Changing an antibody against formate dehydrogenase subunit delta

Target, formate dehydrogenase subunit delta from Spongiibacteraceae: MSNAHSKSVHNLVRMINDISENLRHGASDDTIAAEKVANHINCFWPRMMKSEIKIHFNAGGYGLNSIARNAINIIRAMDK

Starting antibody Fv: VH: QVQLVQSGAEVKKPGESVKVSCKASGYTDTWALTHWVRQAPGQGLEWMGWIVAANDRTQYNEKFKGRVTITADKSTSTAYMELSSLRSEDTAVYYCARTNNRGAYWGQGTTVTVSS VL: DIQMTQSPSSLSASVGDRVTITCKASQNIGNALAWYQQKPGKAPKLLISSDNILQSGVPSRFSGSGSGTDFTLTISSLQPEDFATYFCQQSKNYRWTFGQGTKVEIK

The predicted pose of the binder on its target:
């Protein structure tokens, strides 16, 4: 796997963690925050970015905060 | 609970190919990584590569690139590893393993014996 | 590829002993480190993921610690069923590299 791939995944992790922290402040609890994050990603992230974050999650999800992990799990349930 | 069941033992001659299957039962996520790992008798574990069934994305260990092909069939929840141009040092137990956020699940292993 | 150097390659211990096994990565892998137990004729069994997360059904006498390049598996009080070979495994960039293994034998 190239260095460009590694930097790209690292950026996606940073992005979803930042989104998670931002939406946490506007939510009544972490479950609601995770749902808002999932909706944001589903609506606004390109297919390629959504694919990559799902693969990363299933590879262990290293670096994802708890809200981000929950959000990706919600997105995976929606794919059914 | 995901369970991985592999195809049966194989005996091969040098120069032949082998194709090992790995069927997942239970809930399966097509975005999961299915890895292939082998273990020669009395030796450690050697990673061969992985596939994601959802988009057929693969990555290979360079040691095996050119001889190994990993594929998947989403409709049967089955991954395959094919190793070509077999040599005696390819004698090993071949495992599939699947990862998710919580951990890894391993198949029972498939013994491949390469002898002249 | 990231090399994983495991020590010792074998050790002898008695039931009740505290056992430590170390693993060193050739570069920083963060917490992308797992520990496996393997008994003869069986597939590897995941004990610990993400350096220190104990897997469901694994006894609490197993623990992992470390980060970056230096990692330790500890068995606080060795039991008869713990005589096995132990492997560390790194997963950075979705590529797997295993340590060569540590065989834990009865003294």

The site is mostly helical. It takes in the stretch from S51 to A59, the loop residues G60 and Y62, a patch running from R69 to K80, and a few residues near the N-terminus. Antibody residues are marked VH or VL and numbered sequentially along each chain; unmarked residues are the target's. Every structure and outcome here is computed, not measured. Each variant is compared with the baseline, the best design up to that point.

1. What do VH T99I and VL N93R do together? Predicted binding is much weaker, so the starting design remains the baseline. VH T99 hydrogen-bonds to the backbone of N58, and VL N93 to S6. Isoleucine cannot make the first bond, and arginine may be too long for the second, but the variant has no reliable pose in which to check either idea.

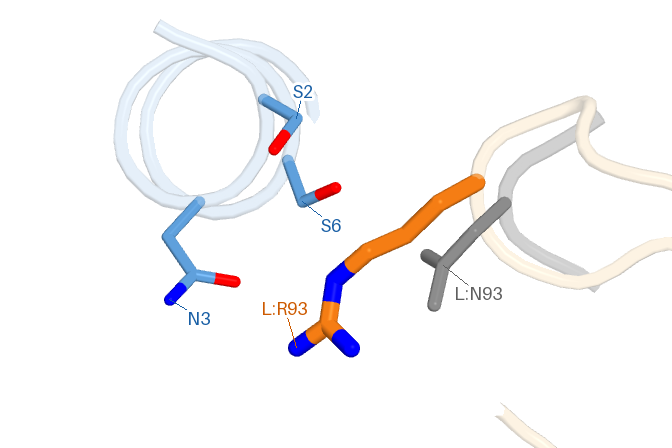
VL N93R near S2, N3 and S6, with the old side chain gray, the new one orange and target residues blue. These views use one predicted model apiece and draw its polar contacts as dashes; some don't hold up in repeat predictions, and the text doesn't count them.

2. How does VH W31D fare with VH L33F? The pair greatly weakens predicted binding and is dropped. VH W31 lies against S51, K54 and I55, while VH L33 covers I55, N58 and A59. No dependable pose emerges. Trading a broad ring for a small charge could strip cover from I55, and phenylalanine could crowd the same patch.

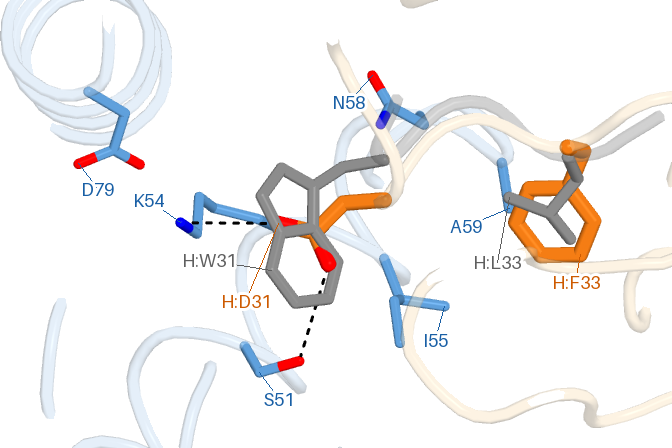
VH W31D and VH L33F with S51, K54, I55, N58, A59 and D79.

3. What about VH D29G with VH N101R? Predicted binding is far weaker, and the baseline stands. VH D29 has a salt bridge with R76 and a hydrogen bond to N58; VH N101 rests on F57 and bonds to R69. The variant's placement is uncertain, but glycine offers no side chain to R76, and arginine may be repelled by R69.

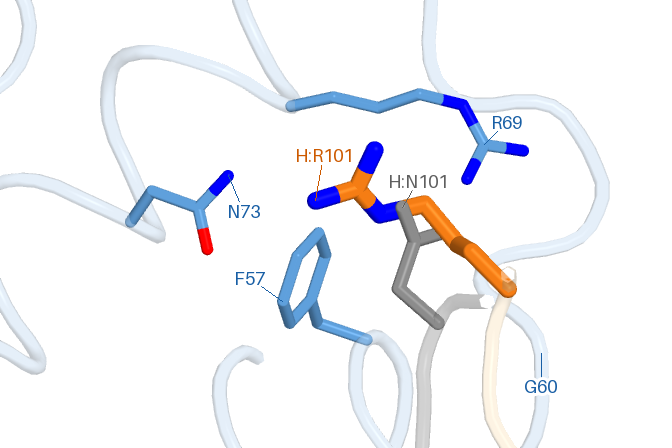
VH N101R beside F57, G60, R69 and N73.

4. What happens with VH D29W and VH N101D? Predicted binding is stronger, and both changes enter the baseline. The tryptophan gives up the R76 salt bridge but spreads across K54, F57, N58, I72, R76 and D79, hydrogen-bonding to D79. VH D101 still rests on F57, adds a backbone bond to it and forms a salt bridge with R69. VH Y27 also reaches R76. Broader packing and charge pairing could both contribute.

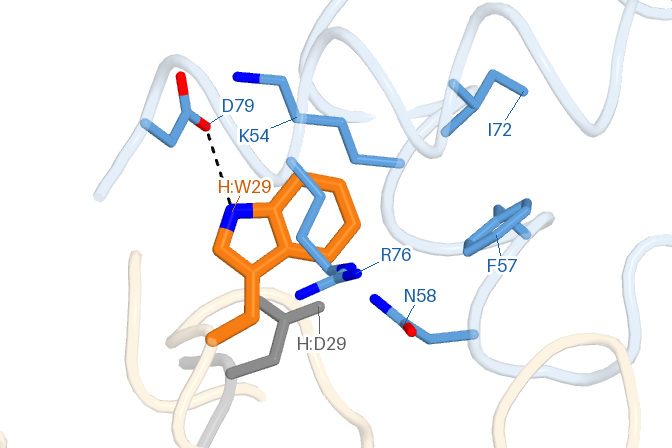
VH D29W among K54, F57, N58, I72, R76 and D79.

5. Does VL A32M make a difference? Yes, it strengthens predicted binding and is carried forward. Both alanine and methionine touch Y62, but the longer, flexible side chain probably fits against the ring more fully. Elsewhere, VH Y27 gains contact with N58.

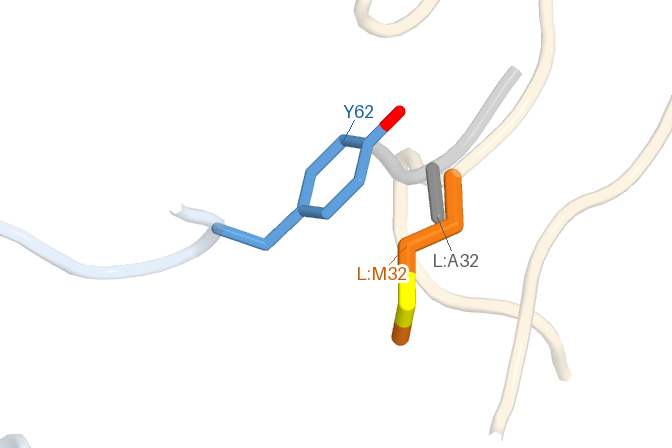
VL A32M next to Y62.

6. What if VH W29D restores the starting aspartate? Predicted binding weakens, so tryptophan stays. Aspartate recovers the R76 salt bridge and the N58 hydrogen bond, but the wide packing and the bond to D79 disappear, as do the contacts of VH Y27 with N58 and R76. This single change shows that tryptophan is preferred here, probably because burying surface is worth more than an exposed charge pair.

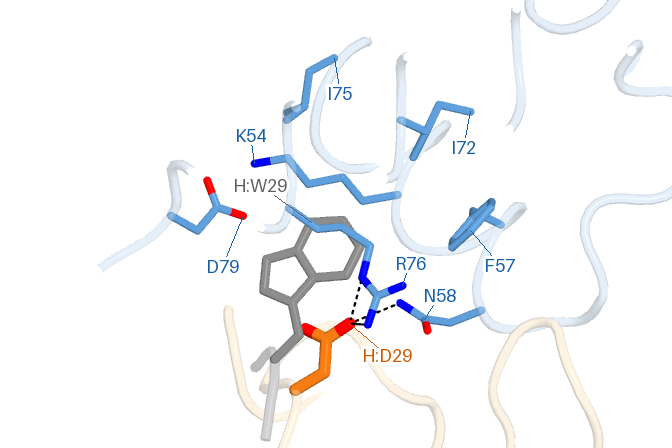
VH W29D with K54, F57, N58, I72, I75, R76 and D79.

7. Where do VH N100T and VH D101G lead? They give stronger predicted binding and a new baseline. VH N100 only grazes the target by this stage, whereas threonine hydrogen-bonds to N58. Glycine surrenders the F57 contacts and the R69 salt bridge, and its backbone bonds to N58 and G60 instead. VH Y27 moves from N58 and R76 to K80, and VH R102 settles against R69 despite their like charges. Glycine may let the loop lie closer, though the two changes cannot be credited separately.

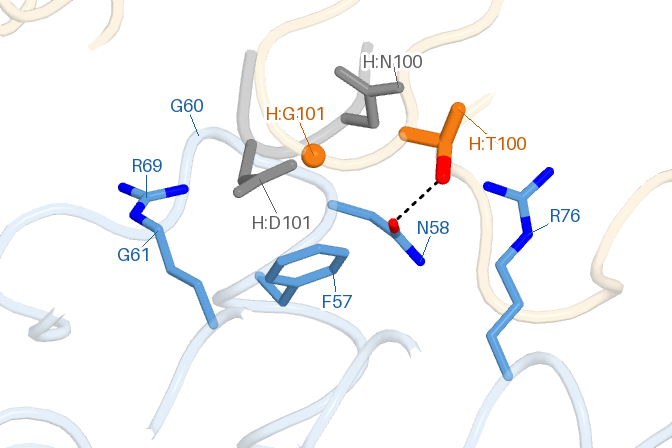
VH N100T and VH D101G with F57, N58, G60, G61, R69 and R76.

8. What comes of VH W31Y with VL M32Y? Predicted binding falls sharply, and neither is kept. VH Y31 still covers S51, K54 and I55 but lacks the backbone bond to N58. VL Y32 touches Y62 and bonds to the G61 backbone, and VL K92 also meets Y62. However, VH W29 loses I72, and VH L33 loses I55 and N58. The gains at the edge seem to come with a loosened center.

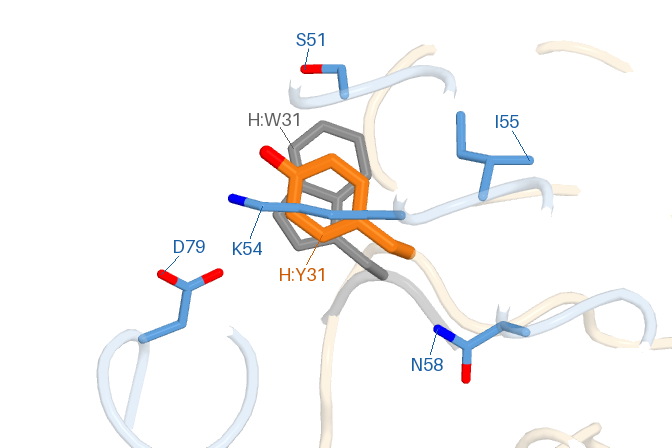
VH W31Y near S51, K54, I55, N58 and D79.

9. How do VH V52G and VL Y94W perform? The variant is predicted to bind much more weakly and is set aside. VH V52 presses on I55, while VL Y94 lies against H56 and A59 and hydrogen-bonds to H56. With no trustworthy pose, the cause is open: glycine may leave a gap, or tryptophan may be too bulky.

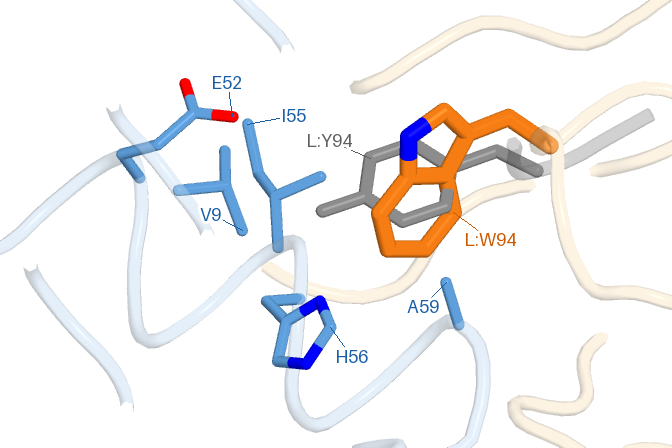
VL Y94W, laid onto the earlier design's pose, with V9, E52, I55, H56 and A59.

10. What follows from VH Y27R and VH G101N? Predicted binding is weaker, leaving the baseline as it is. Tyrosine rests on K80, but arginine, with the same charge as that lysine, finds no stable contact. VH N101 touches F57 in place of glycine's backbone bonds to N58 and G60. VH T100 also loses N58 and VH R102 leaves R69, suggesting that the loop shifts.

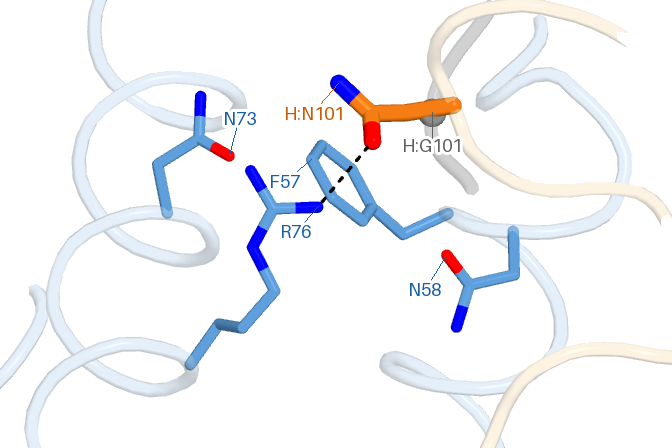
VH G101N with F57, N58, N73 and R76.

11. And VH G101T combined with VL Y94W? Much weaker predicted binding results, and both are discarded. The variant cannot be placed with any certainty. A branched threonine may disturb the backbone bonds to N58 and G60, and tryptophan may not fit where tyrosine meets H56. VL Y94W has now appeared in two poor variants, each time with a second change that could be responsible.

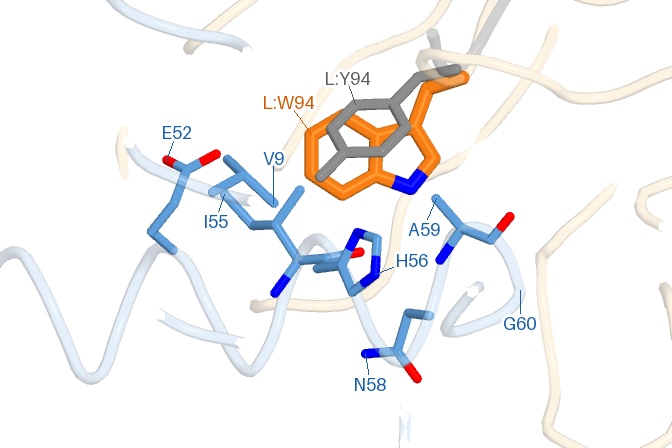
VL Y94W, laid onto the earlier design's pose, with V9, E52, I55, H56, N58, A59 and G60.

12. What is the effect of VH T100E with VL Y94H? Predicted binding is about the same, so the baseline is retained. Glutamate exchanges threonine's bond to N58 for a salt bridge with R76. Histidine, another polar ring, reproduces tyrosine's hydrogen bond to H56 and its packing on H56 and A59. Both look like even trades, although opposing effects could be cancelling.

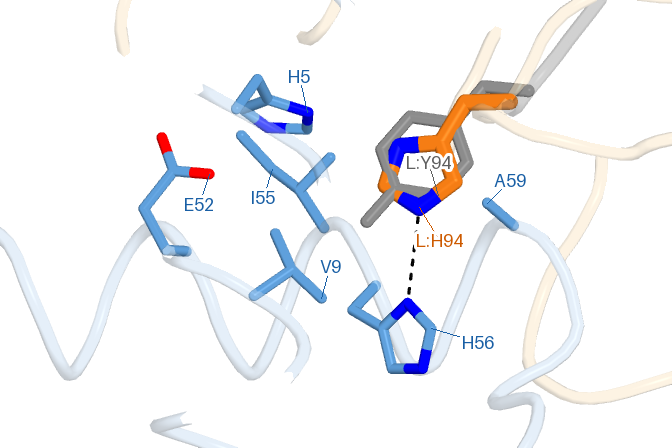
VL Y94H among H5, V9, E52, I55, H56 and A59.

13. What do VH Y27L and VH G101R bring? A large drop in predicted binding rules the pair out. Leucine does not hold tyrosine's contact with K80. Arginine loses the backbone bonds to N58 and G60 and only brushes R69. VH T100 lets go of N58 and VH W29 of I72, so a long positive side chain may be pushing the loop away.

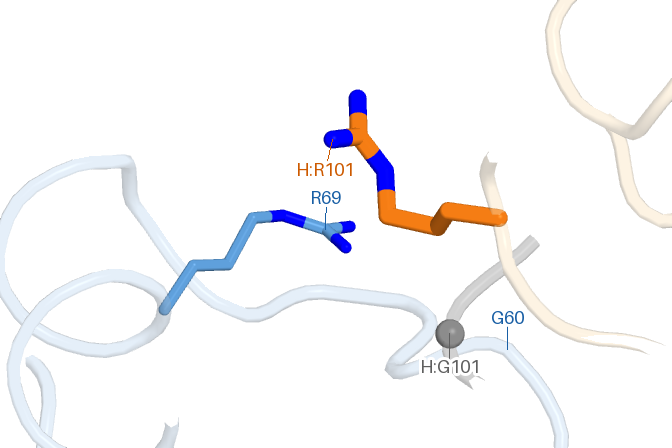
VH G101R near G60 and R69, with the old binder laid onto the new pose.

14. What does VH G101N do alone? Predicted binding is far weaker, and glycine stays. Asparagine merely skims G60 and R69, the backbone bonds vanish, and again VH T100 loses N58 and VH W29 loses I72. This isolates glycine's advantage, at least beside VH T100, and suggests that the close loop conformation has little room for a side chain. The contacts do not clearly explain why the loss is milder when VH Y27R is also present.

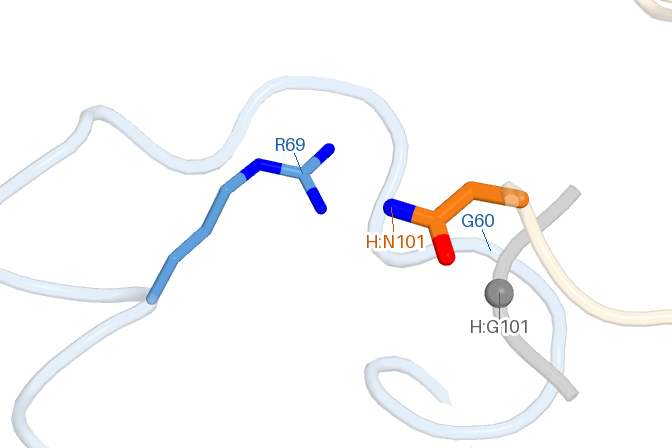
VH G101N near G60 and R69, with the old binder laid onto the new pose.

15. How does VH T99V compare? It makes predicted binding much weaker and is not adopted. Valine is almost the same shape as threonine but has a methyl in place of the hydroxyl that bonds to the N58 backbone. No credible pose is found, yet so small a swap points to that hydroxyl as important. Its loss could also account for the first variant, which carries VH T99I.

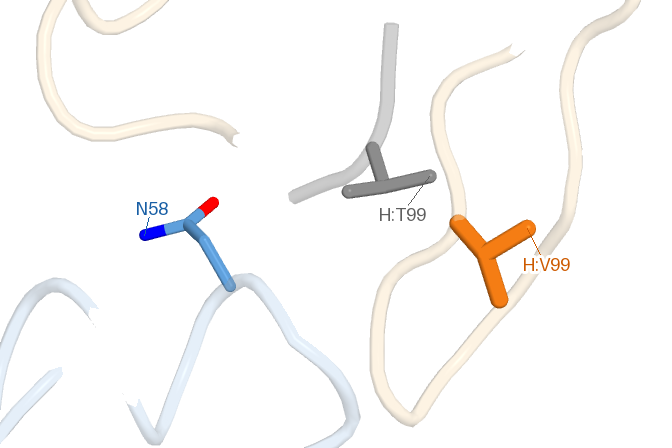
VH T99V next to N58.

The best design is variant 7, which differs from the start by VH D29W, VH N100T, VH N101G and VL A32M. Its predicted binding is much stronger than the starting design's, and its modelled interface is well defined.

Final sequences: VH: QVQLVQSGAEVKKPGESVKVSCKASGYTWTWALTHWVRQAPGQGLEWMGWIVAANDRTQYNEKFKGRVTITADKSTSTAYMELSSLRSEDTAVYYCARTTGRGAYWGQGTTVTVSS VL: DIQMTQSPSSLSASVGDRVTITCKASQNIGNMLAWYQQKPGKAPKLLISSDNILQSGVPSRFSGSGSGTDFTLTISSLQPEDFATYFCQQSKNYRWTFGQGTKVEIK

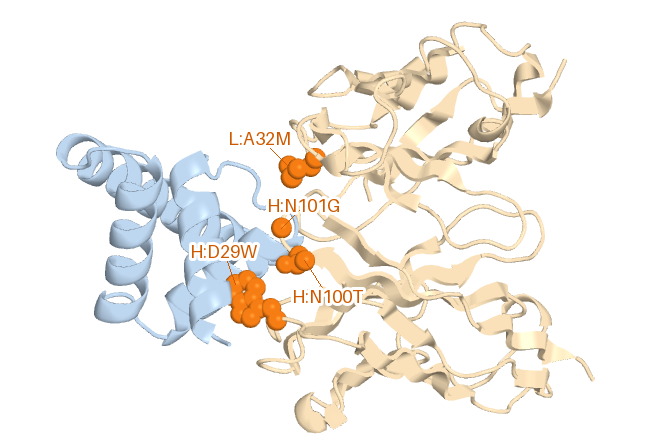
The whole final complex, with the target pale blue, the binder pale orange and side chains that differ from the start as orange spheres.

What does this target want from a binder? The predictions favor a close, hydrogen-bonded fit around N58 and G60, with a hydroxyl at VH 99 and glycine at VH 101 alongside VH T100. They also favor tryptophan at VH 29, spanning the surface from K54 to D79, and methionine at VL 32 against Y62. Each of these preferences, apart from VH T100, is supported by a single change.

Other positions are less firmly established. VH W31, VH L33 and VH V52 supply nonpolar cover for I55, VH Y27 rests on K80, and VH R57, never varied, pairs with E52. A polar ring at VL 94 suits H56, with histidine tolerated when paired with VH E100. The predictions argue against a nonpolar residue at VH 99, restoring a side chain at VH 101, and giving up broad packing for a salt bridge at VH 29. More tentatively, they discourage tryptophan at VL 94 and thinning the cover over I55.